Target, a PAS domain S-box protein from Xanthomonas: MRLSHLLGRVFSFWGRGLQHKVAAVDRVMAVIEFDLDGRILDANSNFLALMGYRLDEVVGQHHRMFVTAADRDSESYRHFWEGLRRGDFNAGRFCRLDRRGHEVWINASY

Starting minibinder, 88 residues: MEIKNDGYLLIAIQLNGDDGRQFAINLNKGKSAEDSIRSFVRRLKRIKDKISEETVEALIIAFIYMLKKYYPDDDEAFDFLEKLLEEL

This is the structural model for those sequences.
């Protein structure tokens, strides 16, 4: 299916179909939402399951709660957030920590 | 109280496949909705042939969700997004 045909489906259902289309995101994505200072505003169930948290444990906290102690105050972590604020993808592999302290490796690509 | 003018960020992590690819979608209050849309489409163009059509759809829907949430009455933004996506 060509992208133009997909776009016709997405935009033709804009007003009434938004909740239905959100279900498509939940099938393939773990999603978390921030302000640009890194405060957590919301997260979907996939993200919460991936990281082992309840929503009430993460909302209002900072993204640094998922970052190793070594990286949390690093120049690298500061640059990571600067790039995200610009809307850049930060290519590379990143180590994050779930609720139990187990490593979750994320391959950030373009 | 220092963060009110910064904007919003959604991070999406792909759950299918061998690598947990991370995608970032940004709405920066210091820029117009048009600038955010151009940035999103440019970034999507770079990766669309490397990911599934289902993932492309999910990213577009996630971006539309953010536009509706933070720019609820900006119909011109949605028309502009549609126009740019048709060029892909």
């Amino acid at each position: 299916m060509r992208l133009s045909h997909l776009l016709g489906r997405v935009f033709s259902f804009w007003g009434r179909g938004l909740q239905h289309k959100v279900a498509a995101v939940d099938r393939v994505m773990a999603v978390i939402e921030f302000d640009l200072d890194g405060r957590i505003l919301d997260a979907n169930s996939n993200f919460l399951a991936l990281m082992g948290y309840r929503l009430d444990e993460v909302v209002g906290q900072h993204h640094r709660m998922f970052v190793t102690a070594a990286d949390r105050d690093s120049e690298s972590y500061r640059h990571f957030w600067e790039g995200l604020r610009r809307g850049d993808f930060n290519a590379g592999r990143f180590c994050r920590l779930d609720r139990r302290g187990h490593e979750v490796w994320i391959n950030a690509s373009y | 109280m220092e963060i009110k003018n910064d904007g919003y960020l959604l991070i999406a992590i792909q759950l299918n496949g061998d690598d947990g690819r991370q995608f970032a979608i940004n709405l920066n209050k210091g820029k117009s909705a048009e600038d955010s849309i151009r940035s999103f489409v440019r970034r999507l163009k770079r990766i669309k042939d490397k990911i599934s059509e289902e993932t492309v759809e999910a990213l577009i829907i996630a971006f539309i969700y953010m536009l509706k949430k933070y720019y609820p009455d900006d119909d011109e933004a949605f028309d502009f997004l549609e126009k740019l996506l048709e060029e892909l």

The binder's first strand pairs with the target strand running through Ala30, Ile32 and Phe34, while its second strand meets target Asn107. Its second and third helices lie against the target's helical N-terminal region. All structures and outcomes here come from computation, not experiment. Each candidate mutates the parent sequence, the best design so far, and is compared with it.

## Candidate 1

Do D19E and I64M reduce the binder's affinity for the target?

Prediction: No, affinity seems to increase.

Binder loop residue Asp19 simply touches target Asn107. The longer Glu hydrogen-bonds to it, contacts Trp105 and forms a salt bridge with Arg93. On the binder's second helix, flexible Met64 keeps isoleucine's contacts with target Phe11 and Trp14 and adds Val10 and Leu18. Extra reach plausibly helps at either position, and both mutations enter the parent sequence.

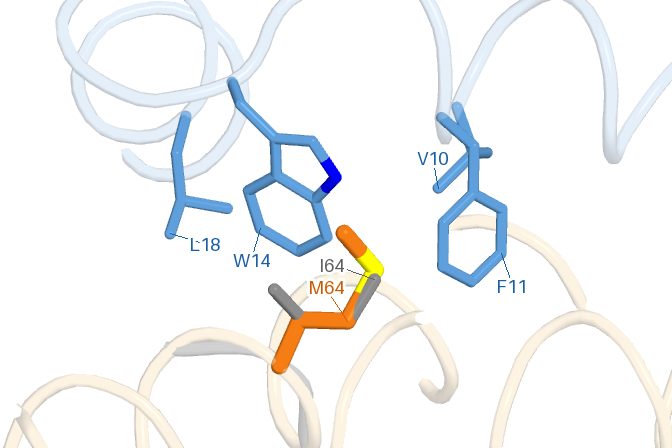
I64M near target Val10, Phe11, Trp14 and Leu18, with the old side chain gray, the new one orange and target residues blue. The close-ups each come from a single predicted structure, whose polar contacts are dashed; the text goes by what most predictions agree on, which may be fewer bonds.

## Candidate 2

How does the L9I, I11V variant stack up against the parent sequence on binding?

Prediction: Behind it.

Both first-strand positions keep their backbone hydrogen bonds. Binder Leu9 nestles among target Phe34, Trp81 and Leu84, whereas Ile9 trades the Phe34 side-chain contact for Leu36. Binder Val11 still touches target Ile32 and Phe34, but with less bulk. A looser hydrophobic fit may be responsible.

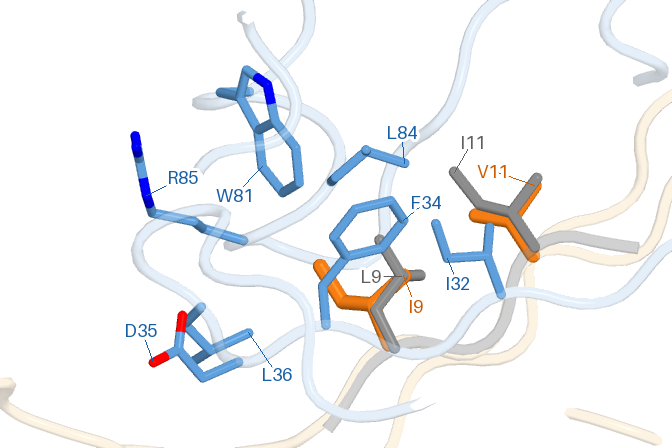
L9I and I11V with target Ile32, Phe34, Leu36, Trp81 and Leu84.

## Candidate 3

Does binding rise after A12L and Q22M?

Prediction: Yes, it rises.

On the binder's first strand, Ala12 touches target Met29, and Leu extends to Val31 as well. On the second, Met22 retains glutamine's contacts with target Ile106 and Ala108 and its backbone bond to Asn107, while adding Phe80. Both changes put nonpolar side chains against nonpolar surface, a likely source of the gain. The pair is carried forward.

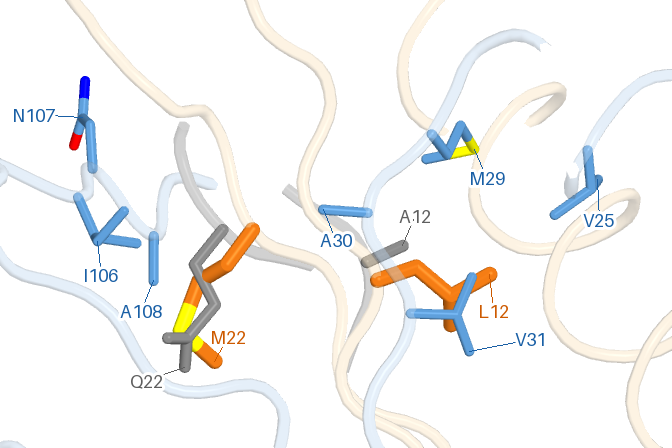
A12L and Q22M with target Met29, Val31, Ile106, Asn107 and Ala108.

## Candidate 4

How do G20Y and R43K change binding to the target?

Prediction: They leave binding about as it is.

Binder Tyr20, on the second strand, keeps glycine's backbone bonds and adds a ring against target Leu50 and Val104. In the first helix, binder Arg43 hydrogen-bonds to the target's Gly87 backbone and touches Phe89, but Lys loses both and only grazes Tyr110. The pose also shifts. A gain and a loss may cancel, and the parent sequence stays.

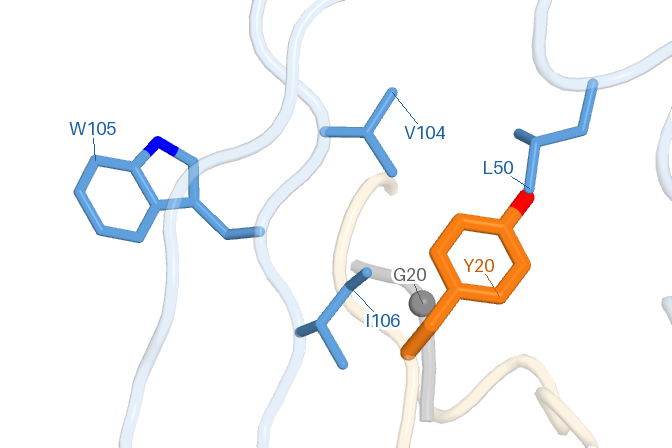
G20Y with target Leu50, Val104, Trp105 and Ile106.

## Candidate 5

Would you expect L9T and L15Q to help this binder engage the target?

Prediction: No, they should hinder engagement.

The smaller, polar Thr9 keeps the binder's backbone pairing but loses side-chain contact with target Phe34 and Trp81, retaining Leu84. In the binder loop, Leu15 rests against target Leu50, while Gln finds no lasting partner. Either retreat from hydrophobic surface could explain the decline.

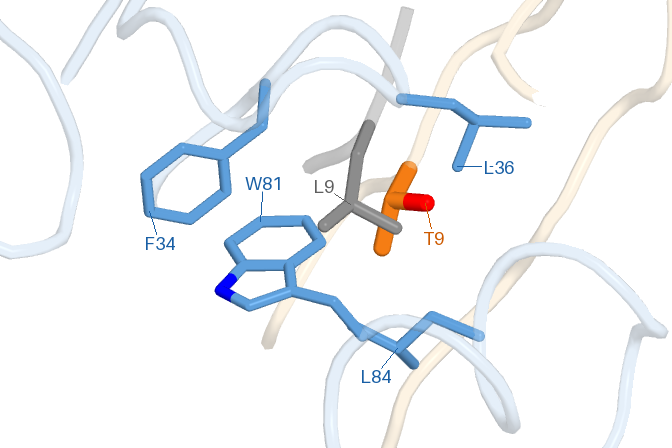
L9T with target Phe34, Leu36, Trp81 and Leu84.

## Candidate 6

Is the L15Q, K69Y version a better binder than the parent sequence?

Prediction: No, it is a poorer binder.

Binder Gln15 now just brushes target Leu50. Binder Lys69, on the second helix, forms a salt bridge with target Glu33, which uncharged Tyr cannot replace, and the ring makes no stable contact. Losing that charge pair may hurt, though L15Q could share the blame.

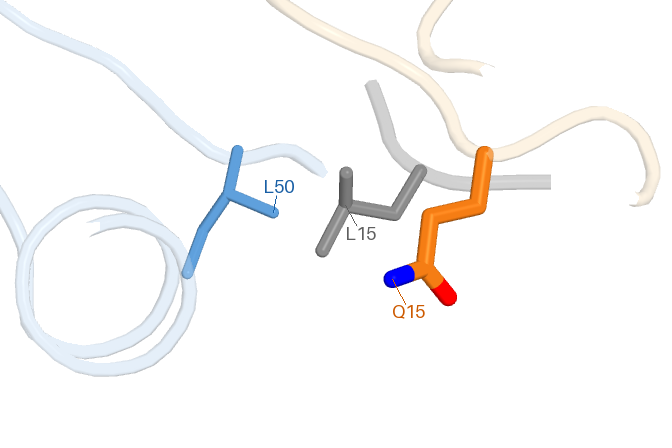
L15Q beside target Leu50.

## Candidate 7

Do N26R and I60N reduce the binder's affinity for the target?

Prediction: Yes, affinity seems to decrease.

Binder Asn26, on the second strand, hydrogen-bonds to the backbone of target Leu84. The longer Arg bonds to Arg85's backbone instead and touches Leu36. Binder Ile60, on the second helix, has no consistent target partner, and Asn there skims target Leu7, Val10, Phe11 and Trp14. The pose moves, and a polar amide may suit that greasy patch poorly.

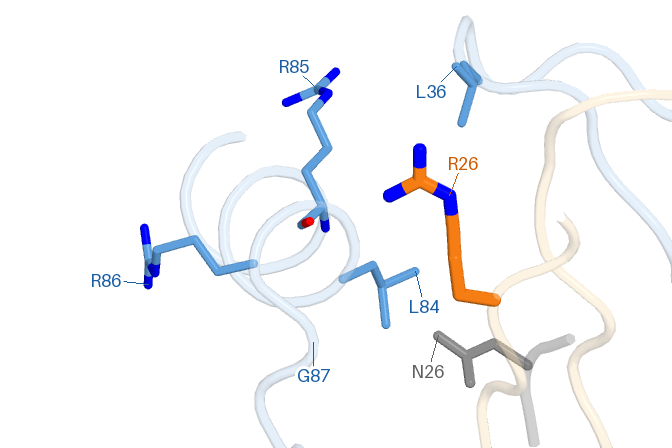
N26R with target Leu36, Leu84, Arg85 and Gly87.

## Candidate 8

How does the L9R, Y65L variant compare with the parent sequence on binding?

Prediction: Far behind it.

Binder Arg9 gains contact with target Leu36 and a hydrogen bond to Leu84's backbone, but its side chain leaves Phe34 and Trp81. On the second helix, binder Leu65 touches target Val22 just as Tyr does. A charge placed in a hydrophobic pocket is the likelier cause.

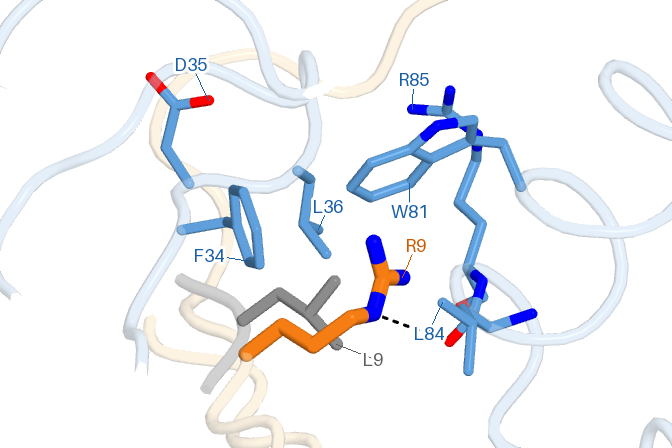
L9R with target Phe34, Leu36, Trp81 and Leu84.

## Candidate 9

Does binding go up after L12Y and L59D?

Prediction: No, it falls sharply.

Binder Tyr12 abandons leucine's partners, target Met29 and Val31, for Ile106, so the ring may be too bulky for the original spot. Neither Leu nor Asp at binder position 59 holds a target contact. Aspartate could destabilize the binder's second helix, but the contacts cannot show that.

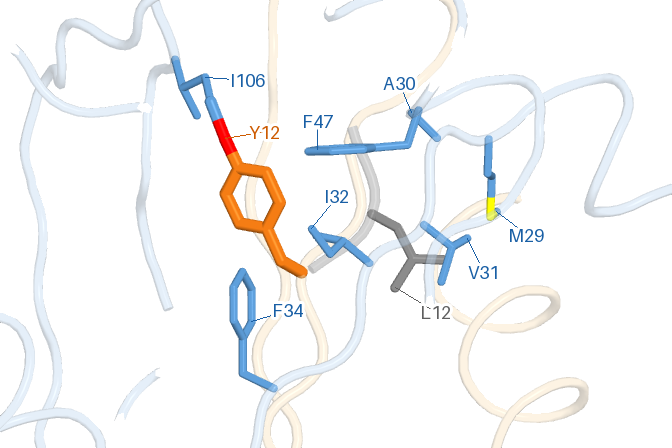
L12Y with target Met29, Val31 and Ile106.

## Candidate 10

What do Y65W and K69R do to binding?

Prediction: They leave it essentially unchanged.

Binder Trp65 meets target Val22 as Tyr does, its larger ring finding no further partner. Binder Arg69 preserves the salt bridge with target Glu33, suggesting that either positive side chain can serve. The parent sequence is retained.

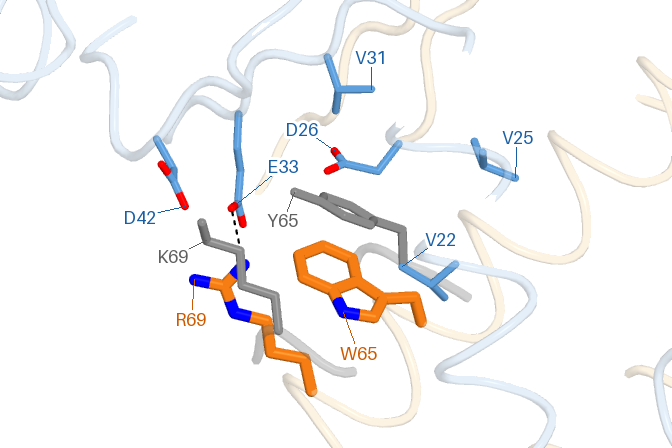
Y65W and K69R with target Val22, Val25, Val31 and Glu33.

## Candidate 11

Should G7L and L9M help the binder engage the target?

Prediction: No, they should weaken engagement.

Binder Gly7, early in the first strand, makes only glancing contact. Leu there touches target Leu36 and bonds to its backbone, but binder Asn5 loses its hold on target Leu36 and Asp37. Binder Met9 keeps target Trp81 and Leu84 and adds Arg85, yet gives up the Phe34 side-chain contact. Hydrophobicity alone may not be enough at position 9.

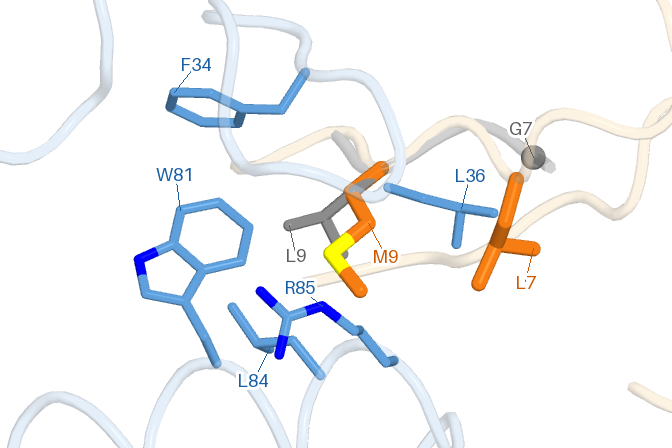
G7L and L9M with target Phe34, Leu36, Trp81, Leu84 and Arg85.

## Candidate 12

Does the G7Y, E86D version bind better than the parent sequence?

Prediction: No, it is a much poorer binder.

Binder Tyr7 leans against target Leu36. On the third helix, binder Asp86 touches target Leu7, where Glu has no persistent contact. Binder Asn5 again loses its partners, but it also does so in candidate 10 without a predicted penalty. The contacts do not explain so large a drop.

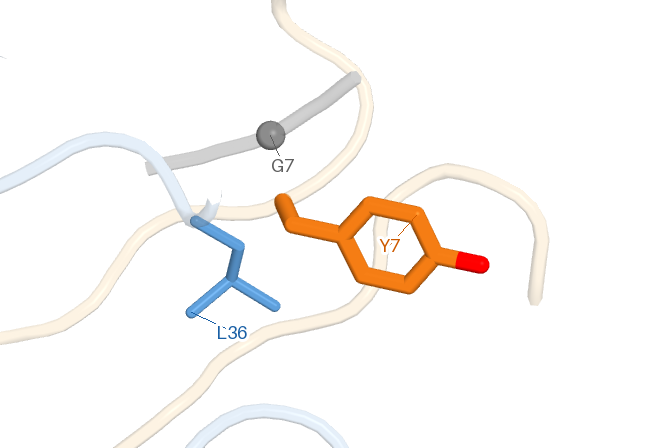
G7Y beside target Leu36.

## Candidate 13

Do L10Y and E82A lower the binder's affinity for the target?

Prediction: Yes, affinity seems to fall.

On the binder's first strand, Tyr10 touches target Val31 and Glu33, as Leu does. On the third helix, Ala82 still meets target Phe11, though with less side chain than Glu offers. With both positions keeping their partners, the cause is unclear.

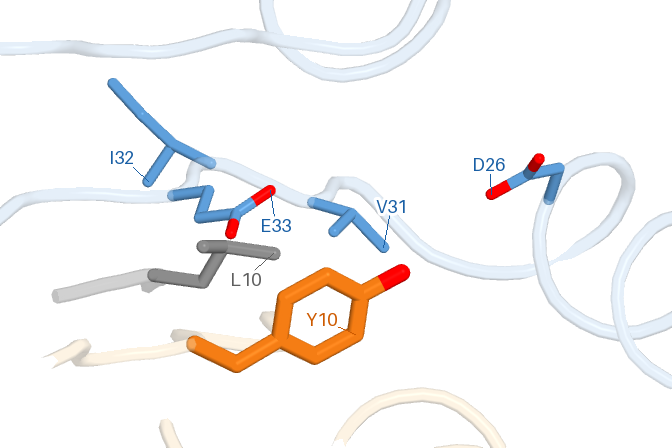
L10Y with target Val31, Ile32 and Glu33.

## Candidate 14

Where does the L9F, L12P variant stand against the parent sequence on binding?

Prediction: Far behind it.

No reliable bound arrangement emerges, so the new contacts are unknown. Binder Phe9 may crowd the pocket that Leu fills between target Phe34, Trp81 and Leu84. Binder Pro12, replacing the Leu beside target Met29 and Val31, lacks a backbone NH and could distort the pairing strand.

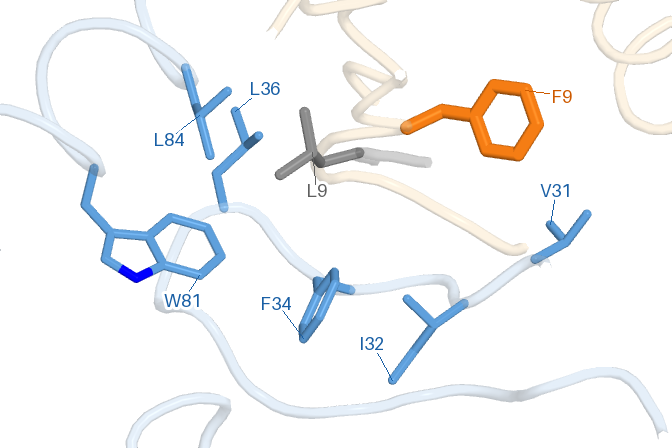
L9F laid onto the parent sequence's pose, with target Phe34, Leu36, Trp81 and Leu84.

## Candidate 15

Does binding increase after G20Y and Y65Q?

Prediction: Yes, it rises.

Binder Tyr20 covers target Leu50, Val104 and Ile106, keeping glycine's backbone bond to Asn107 but not the one to Trp105. Binder Leu15 moves from target Leu50 to Asn46, while binder Gln65 still touches target Val22. The ring's hydrophobic coverage is a plausible benefit, perhaps masked by R43K in candidate 4, although G20Y is never tested alone. Both mutations join the parent sequence.

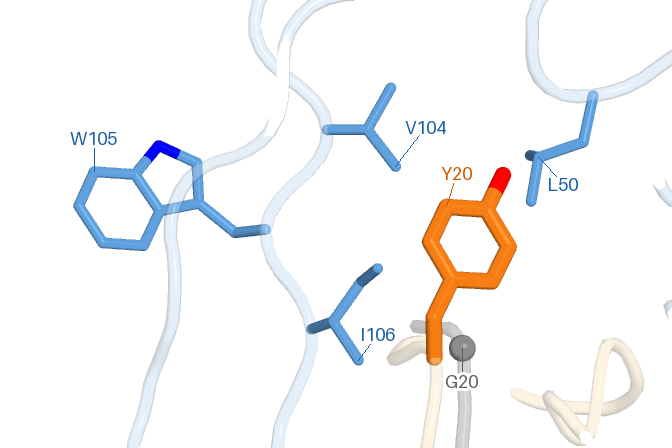
G20Y with target Leu50, Val104, Trp105 and Ile106.

## Candidate 16

What effect do G7V and R21Q have on binding?

Prediction: They erode it severely.

On the binder's second strand, Gln21 keeps arginine's hydrogen bond to target Ser109 but lacks its charge. Binder Val7, like Gly, hardly meets the target. Nearby, however, binder Leu9 loses both its backbone bond and its side-chain contact with target Phe34, and binder Tyr8 takes them over. This apparent slip in strand pairing may account for the loss.

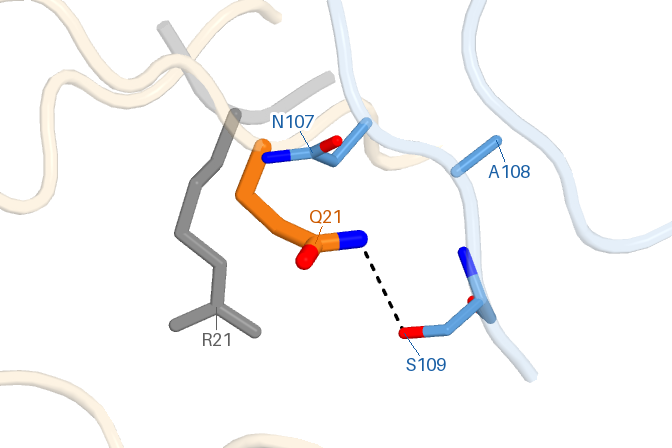
R21Q with target Asn107, Ala108 and Ser109.

## Candidate 17

Would you expect I13V and R21L to improve engagement with the target?

Prediction: No, they should hinder it greatly.

Binder Ile13, on the first strand, bonds to the backbone of target Ala30 and touches Phe47. The shorter Val loses both and contacts Met29 instead. Binder Leu21 has no polar side-chain group to bond with target Ser109 and only grazes it. Both strands seem to lose an anchor.

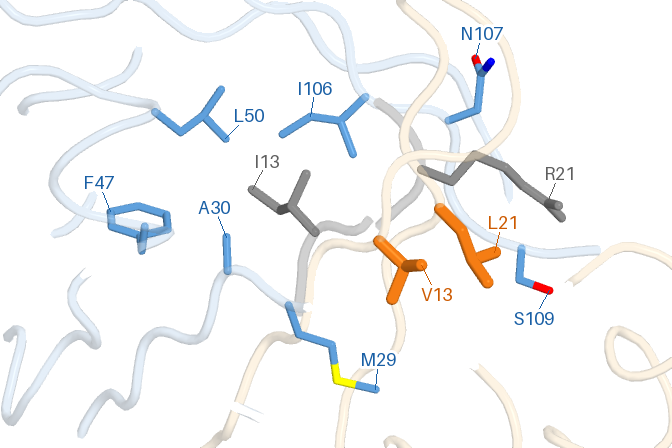
I13V and R21L with target Met29, Ala30, Phe47 and Ser109.

## Candidate 18

Is the R21I, E53D version a stronger binder than the parent sequence?

Prediction: No, it is far weaker.

Binder Ile21 exchanges the hydrogen bond to target Ser109 for contact with Tyr110. On the second helix, binder Asp53, like Glu, only skims the target's N-terminus. The pose shifts, and binder Tyr8 again displaces Leu9 at target Phe34. Replacing Arg21 is common to the last three candidates, so its length or charge may matter, but no variant isolates it.

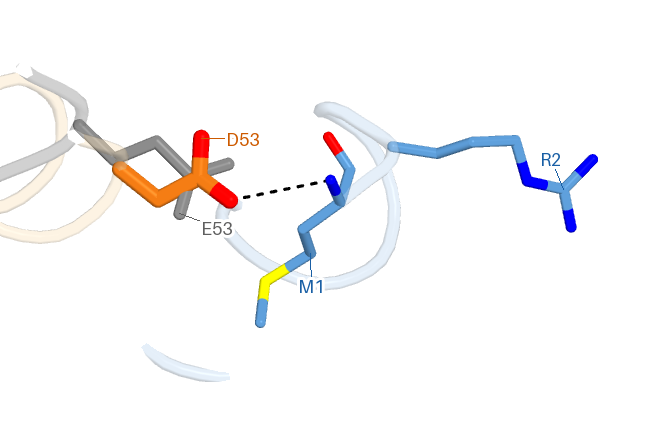
E53D with target Met1 and Arg2.

## What this target wants

Candidate 15 is the overall best, with much stronger predicted binding than the starting design. It carries A12L, D19E, G20Y, Q22M, I64M and Y65Q.

Final sequence: MEIKNDGYLLILIQLNGDEYRMFAINLNKGKSAEDSIRSFVRRLKRIKDKISEETVEALIIAFMQMLKKYYPDDDEAFDFLEKLLEEL

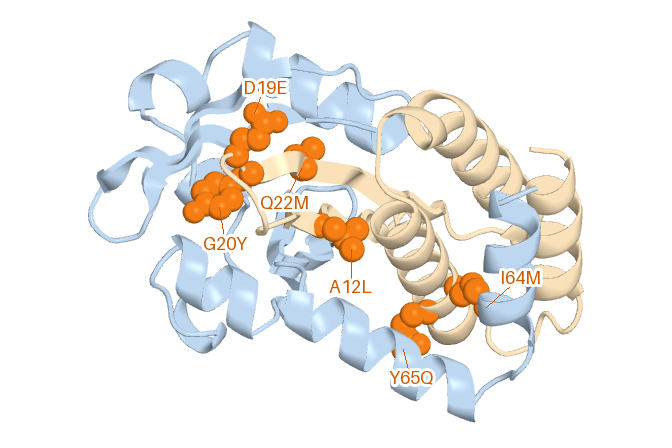
The final complex, with the target pale blue, the binder pale orange and side chains that differ from the start as orange spheres.

Because the mutations come in pairs, preferences at single positions are inferences. The predictions favor a first strand whose Leu9, Ile11 and Ile13 pair with target Phe34, Ile32 and Ala30 while their side chains fill hydrophobic surface. Every candidate replacing binder Leu9 fares worse, and medium-sized Leu suits binder position 12, over target Met29 and Val31.

Along the binder's second strand, they favor Tyr20 against target Leu50, Val104 and Ile106, Arg21 at Ser109, and Met22 reaching Phe80, with the preceding Glu19 bonding to Asn107. On the helices, they favor flexible, nonpolar Met64 against target Val10, Phe11 and Leu18, and a positive charge at position 69 for Glu33. Binder position 65 appears more tolerant, since every residue tried there reaches target Val22.

The predictions argue against replacing binder Gly7 or Arg21 with the residues tried, shortening Ile11 or Ile13, placing a ring or proline at position 12, and putting polar groups at positions 9, 15, 59 or 60.